# A nanobody against Methylobacterium formate dehydrogenase

The surface covered by the binder lies mainly near the N-terminus of the target, where a helix leads through a short loop into a second helix. It mixes hydrophobic side chains with acidic and small polar ones. The target is a formate dehydrogenase sequence from Methylobacterium, possibly a single domain, and the binder is a 116-residue nanobody (VHH). All structures and outcomes here are model predictions that have not been tested by experiment.

Target sequence: MSEPPADAETFLAATDTIAALRSDLSPLEAGLLAGLSLKLAADTRSFARVFALEHALVLRALEILVDLGLLATTARNARTQRCHYEATEEGQMLLRALRSEAAREHSRNS

Starting nanobody: QVQLVESGGGLVRTGGSLRLSCAASGSTSSIFSTKWYRQAPGLQREWIATIYFNGLTKYASSVEGRFTGSRENEETVYLYLNNLEPEDTAVYYCEVQTFGGPRSYWGQGTQVTVSS

The predicted pose of the binder on its target:
Amino acid sequence: MSEPPADAETFLAATDTIAALRSDLSPLEAGLLAGLSLKLAADTRSFARVFALEHALVLRALEILVDLGLLATTARNARTQRCHYEATEEGQMLLRALRSEAAREHSRNS
Amino acid sequence: QVQLVESGGGLVRTGGSLRLSCAASGSTSSIFSTKWYRQAPGLQREWIATIYFNGLTKYASSVEGRFTGSRENEETVYLYLNNLEPEDTAVYYCEVQTFGGPRSYWGQGTQVTVSS
């Protein structure tokens, strides 16, 4: 349905960079972090809708990121199970490293 | 578990073209991305292209405009190599990553040799 190529390309590139920086993360887990960094989604239902994923898969990925100390939940809607989340201090450090690594890669390749 | 086979490499003259394929088998319904790398003797492995599950592609600046990746189906990705130069001589590898796991799967590589 939605298909603005620039947003998708930027999201997928950020997802790949996070996964390279933290090889213990799945692409889905890295994607949650990338989506937050790019302000594409900050809750599980919005992320699931934008990327056409089952909500249960997104919830599991969020739980893993919370257990790893990279995200924290800020609110939960009991009816829909929607969880809102934000980056922890450690998560923000990872996202800063993402931006630095992307800048270095472009400098080396250009 | 995913198993990968690259093919399509060979010897070609400068300016020539080749089509590489990366064929996956096993549990392929969960593939997130297929990436292409190349490695010339004595050099570090170089990322050159990524083909995502939705068909979106991106390229290293060294090959952009000359190489084109496409996803044929859930199992097979192609990389079209055009306007080949001797500097493109390398073993070309594909890497697959699935949605649910951090583990990457790699193929054995296929040799591309470009003669002047």

Residues are numbered sequentially along each chain, without an antibody numbering scheme. In the starting model, binder F32 in CDR1 rests on target L12, T15 and P27. In CDR2, Y52 lies against target L12 and D16 and hydrogen-bonds to D16, while L56 covers target A8, E9 and L12. Binder K35 forms a salt bridge with the same D16. In CDR3, Q97 meets target P27 and P102 meets target D24. Framework S61 touches target N109.

Every change is made in the binder. Each variant is built on, and compared with, the best design so far, called the reference.

## CDR3 and the target loop

P102F replaces the CDR3 proline that sits against target D24. Compared with the starting design, it is predicted to reduce affinity for the target. The variant has no reliable bound pose, so no contacts can be assigned to the phenylalanine. Proline is compact and restricts the backbone, and a large aromatic side chain may both loosen CDR3 and fit poorly beside the polar target loop.

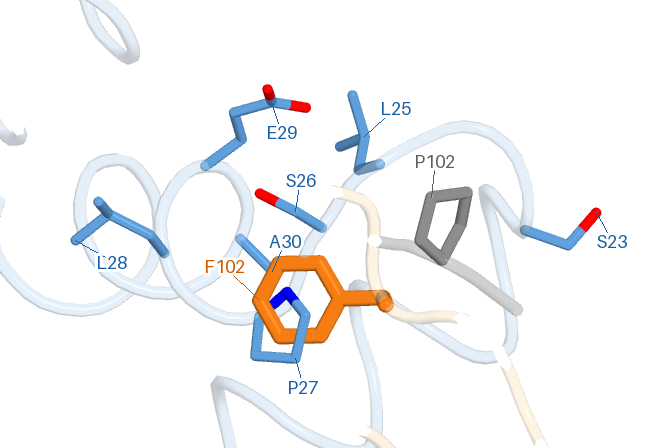
P102F overlaid on the reference pose near target S23 and L25 to A30, with the old side chain in gray, the new one in orange and target residues in blue. Only one of the repeated predictions is pictured each time, with dashes for its possible hydrogen bonds; some don't hold up in repeat predictions, and the text doesn't count them.

Y52R and F99R are introduced together. Binder Y52 contacts target L12 and D16, with a hydrogen bond to the latter, and F99 only grazes target S26, P27 and L28. In the prediction, this pair underperforms the reference by a wide margin. The model cannot place the binder with confidence. Arginine might pair with an aspartate, but both changes bring charge close to hydrophobic target residues, which may be costly. Their separate effects are unknown.

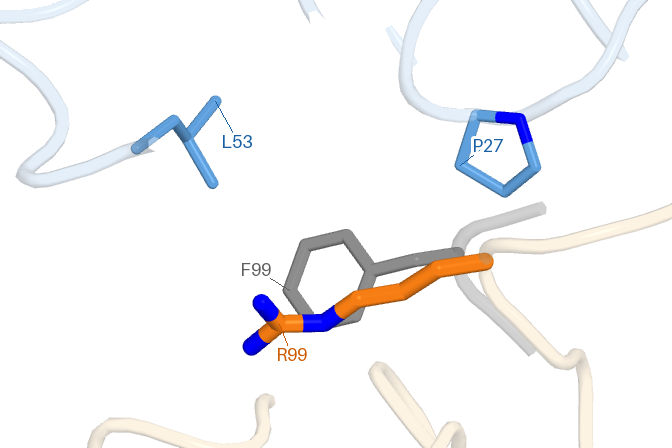
F99R overlaid on the reference pose, with target P27 and L53.

G101S adds a small side chain to a CDR3 glycine that makes only marginal contact with target S26 and P27. Computationally, it looks like a major improvement in binding, and the variant becomes the reference. The serine touches the same two residues just as lightly, so its own contacts do not explain the gain. Serine allows fewer backbone conformations than glycine and may help CDR3 hold its bound shape. Consistent with this, the new reference has main-chain hydrogen bonds from binder F99 to target S26 and L28, and P102 now lies along target D24, L25 and S26.

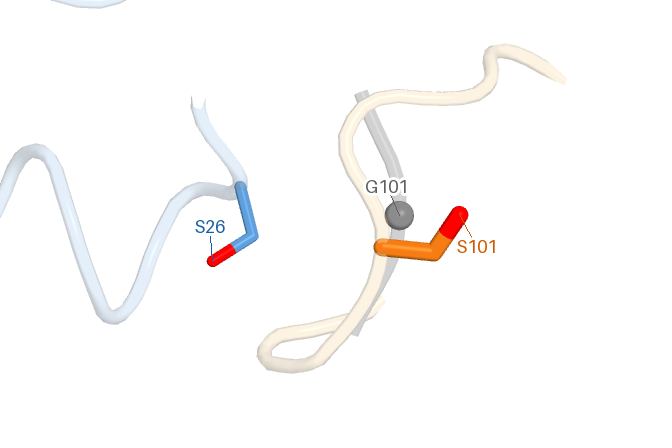
G101S beside target S26.

## CDR1 and its neighbors around target L12 and P27

F32V and F99A shrink two phenylalanines at once. Binder F32 spans target L12, T15 and P27, while F99 is held to target S26 and L28 through its backbone. The binder carrying both changes is computed to bind far less favorably than the reference. No dependable pose emerges. Alanine can in principle make the same backbone hydrogen bonds, so lost side-chain bulk is the likelier cause, although this variant cannot show which position matters more.

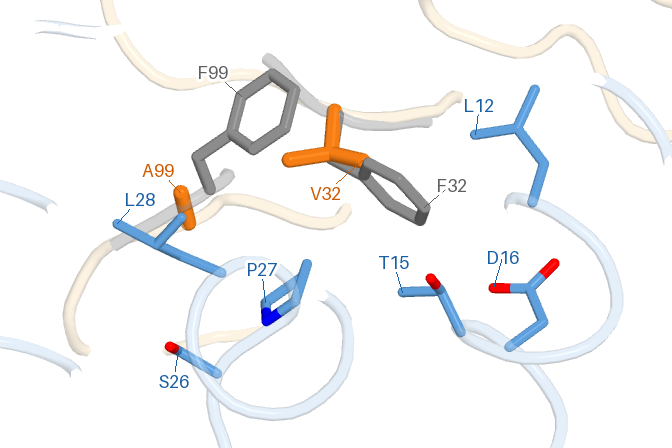
F32V and F99A overlaid on the reference pose, with target L12, T15, D16, S26, P27 and L28.

F32S with P102R removes the ring that covers target L12, T15 and P27, along with the proline that lines target D24 to S26. Introduced into the reference, these changes produce a large predicted loss in binding. The arrangement of the complex becomes uncertain. Serine offers little to a mostly nonpolar patch, and any attraction between the arginine and target D24 appears insufficient to rescue the pair. Either change could be responsible.

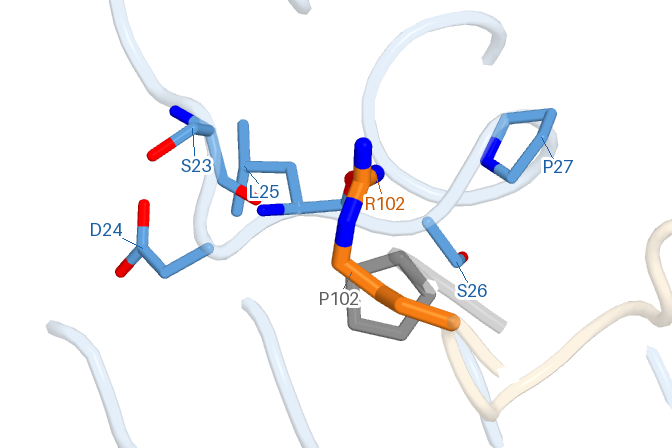
P102R beside target S23 to P27.

F32V is next examined alone, again in place of the ring on target L12, T15 and P27. The modelled result is a large loss of binding relative to the reference. The binder again lacks a convincing pose, which shows that this change is damaging even without F99A. Valine is hydrophobic but short, and probably cannot reach from the target's first helix across to P27.

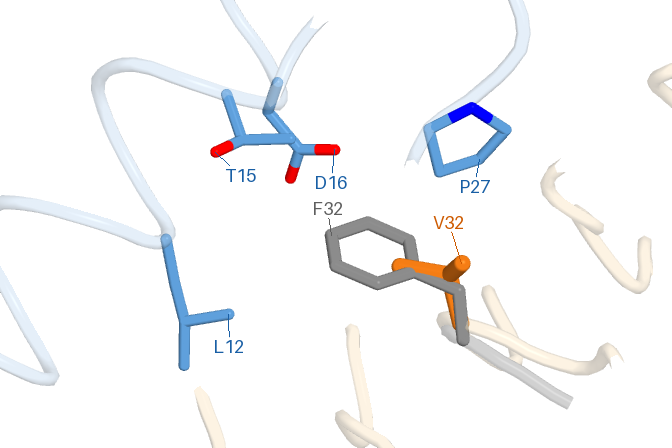
F32V overlaid on the reference pose, with target L12, T15, D16 and P27.

Q97I alters the CDR3 glutamine that lies against target P27. It is predicted to weaken affinity sharply. With no trustworthy pose, there are no new contacts to account for the result. Isoleucine might seem a natural partner for a proline ring, but it branches close to the backbone and lacks glutamine's amide. A poorer fit or the loss of polar interactions within the binder are both possible.

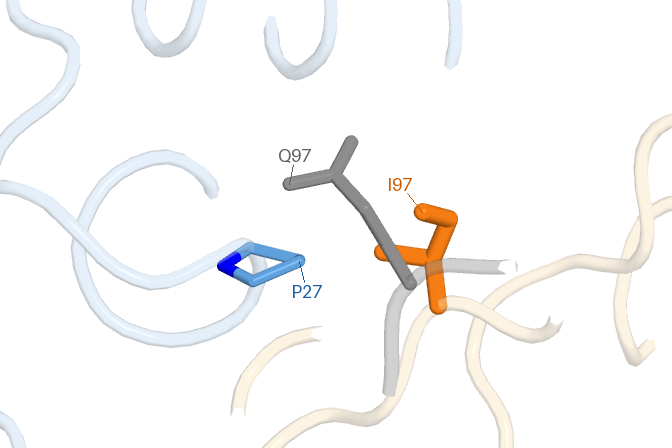
Q97I beside target P27.

Y52G removes the CDR2 side chain that covers target L12 and D16 and hydrogen-bonds to D16. Its predicted binding falls far short of the reference. Glycine keeps no consistent contact with the target. The adjacent binder F53 gains a contact with target F51, but this does not make up the difference. Tyrosine probably suits the site because one side chain offers a ring to the leucine and a hydroxyl to the aspartate.

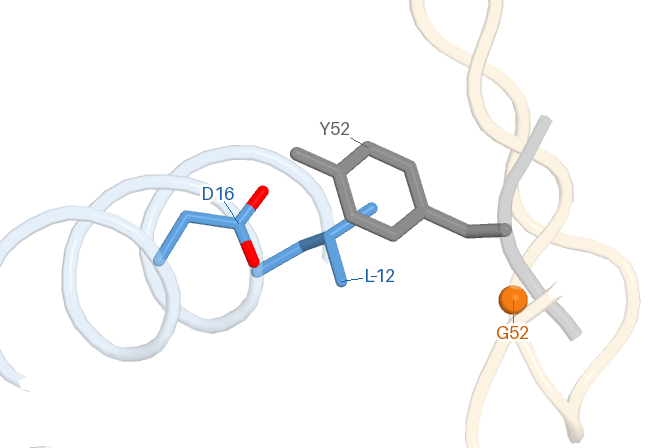
Y52G with target L12 and D16.

F32M puts a long, flexible hydrophobic side chain in place of the ring spanning target L12, T15 and P27. In the model, it looks like a severe setback for binding. Methionine retains the contact with P27 but loses those with L12 and T15. Taken with F32V, this suggests that hydrophobicity is not enough here, and that a broad, rigid ring is what allows one residue to cover all three partners.

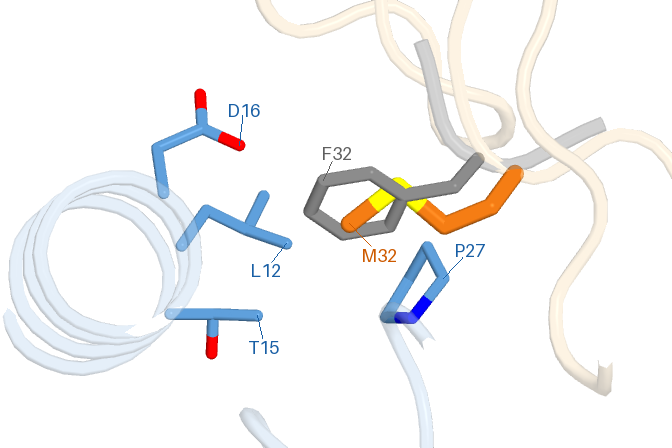
F32M with target L12, T15, D16 and P27.

## The loop edge and CDR2

P102Q substitutes a polar, flexible residue for the proline lying along target D24, L25 and S26. The resulting binder is computed to bind much less favorably than the reference. Glutamine comes near target S23 through S26 but only brushes them. It seems to trade a close fit for loose proximity, while also giving up the backbone restraint of proline.

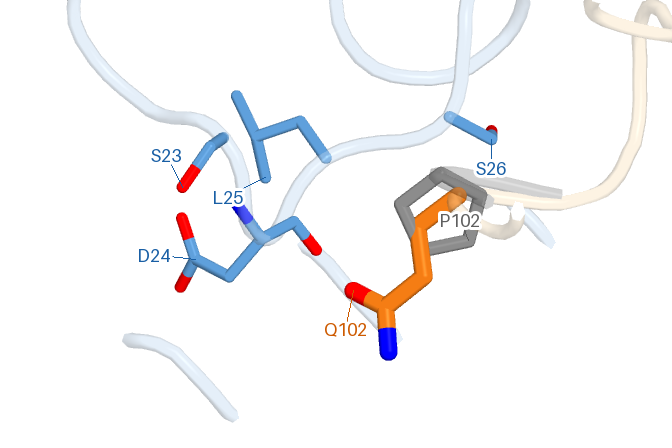
P102Q beside target S23 to S26.

P102I places a branched hydrophobic residue at the same site, where proline meets target D24, L25 and S26. It produces a predicted loss in binding, though a smaller one than P102Q. Isoleucine still rests on D24 and L25 but no longer on S26. Branching next to the backbone limits its conformations, so it may preserve part of both the packing and the stiffness that proline provides.

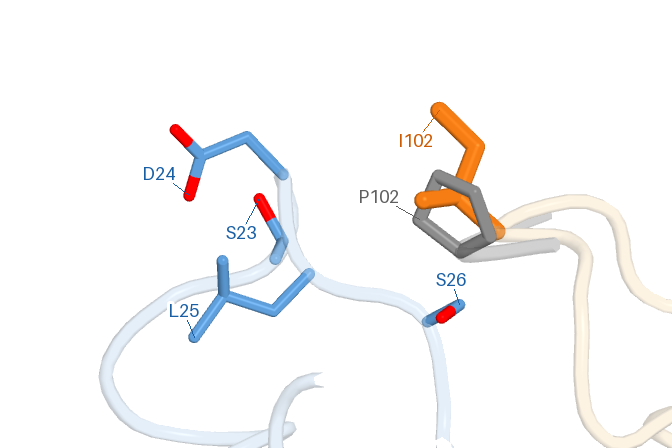
P102I beside target S23 to S26.

P102L tests the isomer of isoleucine in place of the proline on target D24 to S26. The computed result is a large drop in binding relative to the reference, and no well-defined pose is found. Leucine is about as hydrophobic as isoleucine but branches one carbon further out. The gap between the two suggests that shape and backbone preference count for more than hydrophobicity at this position.

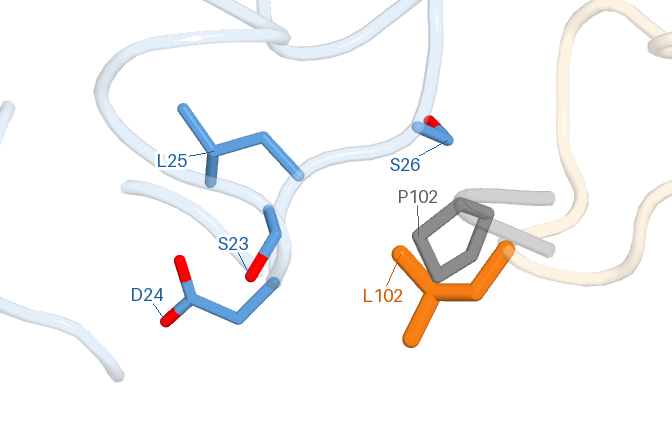
P102L beside target S23 to S26.

F53L changes a CDR2 phenylalanine that has only a glancing contact with target L12. It is predicted to leave affinity about the same, and the reference keeps F53. The leucine touches L12 just as lightly, and binder L56 loses its own contact with that residue at no evident cost. In this reference, binder position 53 appears peripheral enough to accept either hydrophobic side chain.

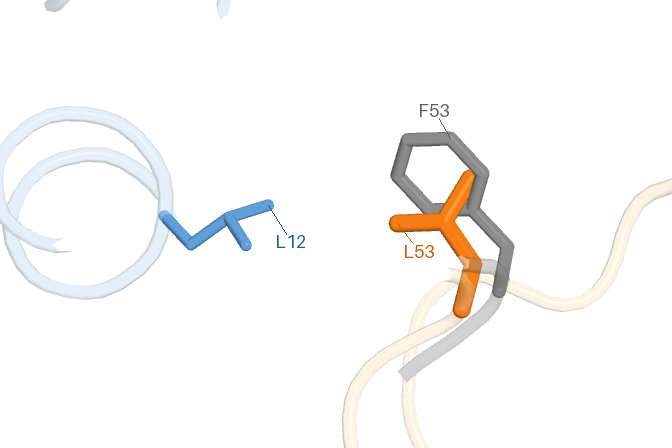
Binder change F53L beside target L12.

F32D and P102Q together replace the ring on target L12, T15 and P27 and the proline on target D24 to S26. The pair is predicted to perform far below the reference. The model settles on no credible pose. P102Q is already strongly unfavorable alone, so the aspartate's share is unknown. A short acidic side chain would be expected to cover the patch poorly, and it could be repelled by target D16 nearby.

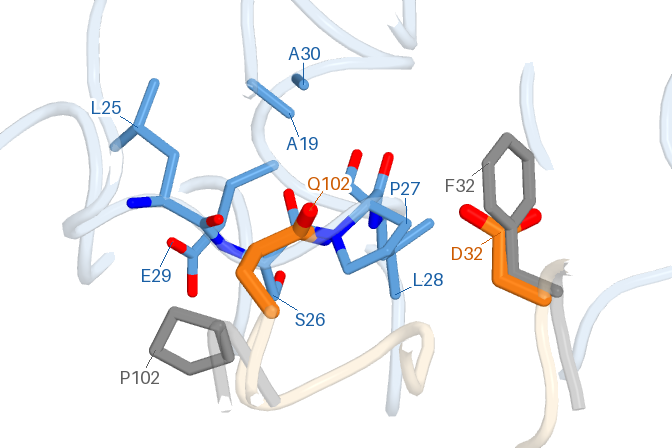
F32D and P102Q overlaid on the reference pose, with target A19 and L25 to A30.

## Aromatic positions across the interface

F99W enlarges the CDR3 residue whose backbone hydrogen-bonds to target S26 and L28. By computation, it looks like an improvement in binding, and it is carried forward into the reference. Tryptophan keeps both hydrogen bonds and packs against target F11, P27, L28, F51 and L53. The larger ring system apparently fills a hydrophobic pocket that phenylalanine does not fully engage. The salt bridge between binder K35 and target D16 disappears, so the predicted gain does not require it.

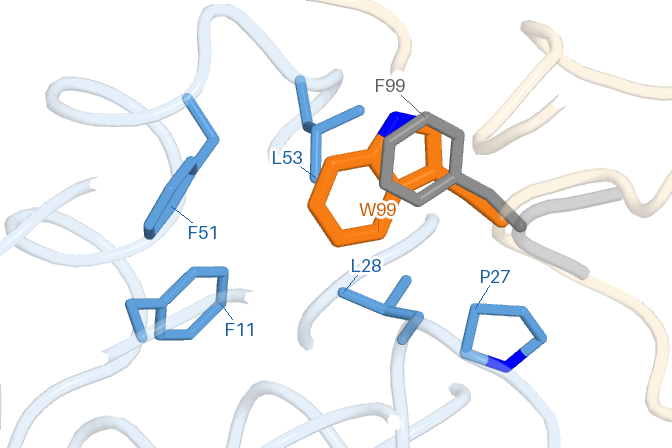
F99W among target F11, P27, L28, F51 and L53.

W99S replaces that tryptophan, which contacts target F11, P27, L28, F51 and L53, with a small polar residue. The variant is computed to bind far less favorably than the reference. Serine preserves both backbone hydrogen bonds, to target S26 and L28, but loses all the side-chain packing. This separates the two roles of the position and suggests that the hydrogen bonds cannot compensate for an empty pocket.

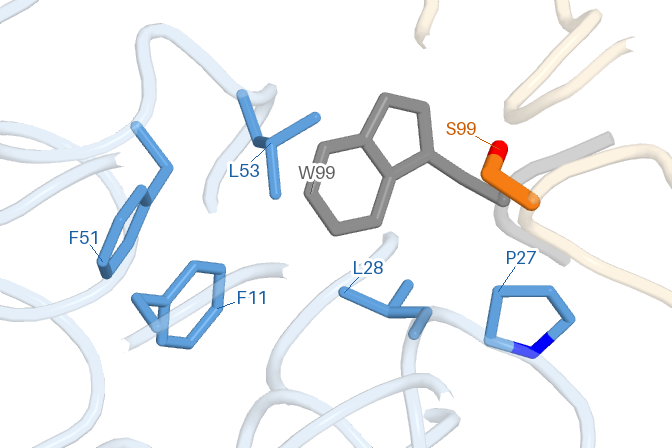
W99S among target F11, P27, L28, F51 and L53.

Y52T shortens the CDR2 residue that lies on target L12 and D16 and hydrogen-bonds to D16. Introduced into the reference, it produces a predicted loss in binding. Threonine still contacts L12 but loses D16, probably because its hydroxyl is too close to the backbone to reach. Binder F53 gains contacts with target F11 and L12. The retained and added packing may explain why the loss is milder than with Y52G, although the two are compared with different references.

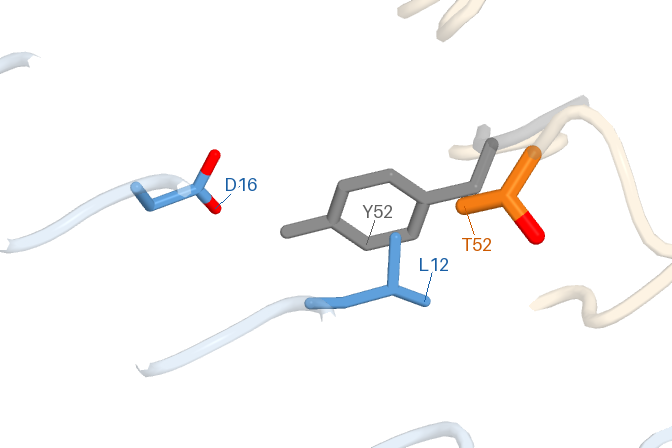
Y52T with target L12 and D16.

F32Y and T98F are made together. Binder F32 covers target L12, T15 and P27, and T98 in CDR3 is only just in contact with P27. The predicted result is a gain in binding over the reference, and both changes are kept. Tyrosine retains all three contacts and adds a hydrogen bond to target D16. F98 still only skims P27, while binder F53 now rests on target L12. The new hydrogen bond is a plausible source of the gain, but F98 could act indirectly, and neither change is tested alone.

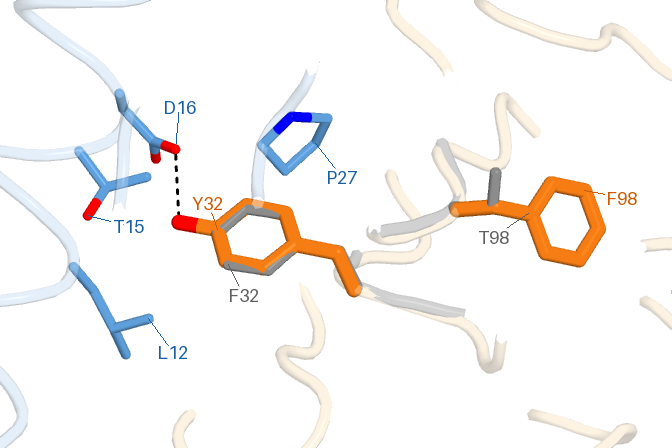
F32Y and T98F with target L12, T15, D16 and P27.

Y32D is combined with P102L. Binder Y32 covers target L12, T15 and P27 and hydrogen-bonds to D16, while P102 now contacts target L25 and S26. The pair is predicted to reduce affinity greatly. The bound orientation is no longer clearly defined. Aspartate removes the ring and puts a negative charge near D16, but P102L is strongly unfavorable by itself in an earlier reference, so the loss cannot be assigned to one position.

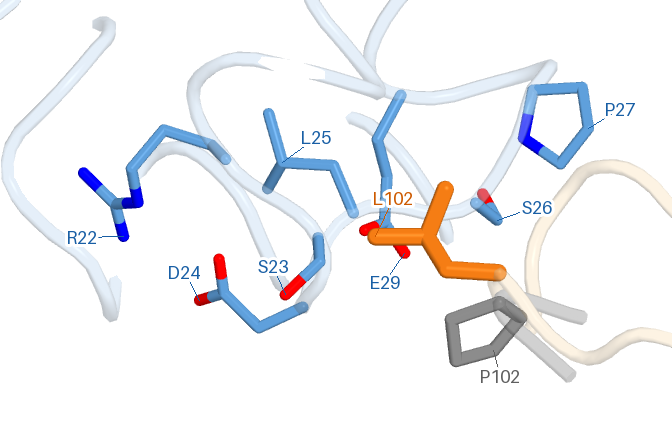
P102L overlaid on the reference pose, with target R22 to P27 and E29.

## The resulting interface

The best design carries F32Y, T98F, F99W and G101S. It is predicted to bind far better than the starting nanobody, and its interface is modelled with confidence.

Final nanobody: QVQLVESGGGLVRTGGSLRLSCAASGSTSSIYSTKWYRQAPGLQREWIATIYFNGLTKYASSVEGRFTGSRENEETVYLYLNNLEPEDTAVYYCEVQFWGSPRSYWGQGTQVTVSS

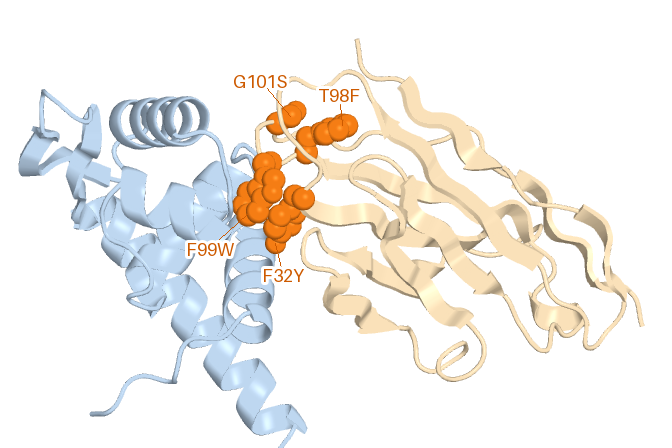
The whole final complex, with the target in pale blue, the binder in pale orange and the side chains that differ from the start as orange spheres.

The predictions favor aromatic side chains at three binder positions. At 99, tryptophan fills the pocket formed by target F11, P27, L28, F51 and L53, while its backbone bonds to target S26 and L28. At 32, a ring spans target L12, T15 and P27, and the best design uses tyrosine, which also reaches D16. At 52, a second tyrosine covers target L12 and hydrogen-bonds to D16. Binder F53 and L56 complete the packing around target L12, also touching F51 and E9 respectively, and leucine is tolerated at 53 in an earlier reference.

Along the target loop, the predictions favor a CDR3 with limited flexibility: serine rather than glycine at 101, and proline at 102 against target L25 and S26. Glutamine is preferred to isoleucine at 97, beside target P27. F98 is compatible with the best design, but its own contribution is unresolved.

The changes to avoid, on these predictions, are small side chains at 52 or 99, nonaromatic ones at 32, and replacement of P102, for which every substitute tried fares worse. Variants that add charge at these four positions are also all disfavored, although each carries a second change.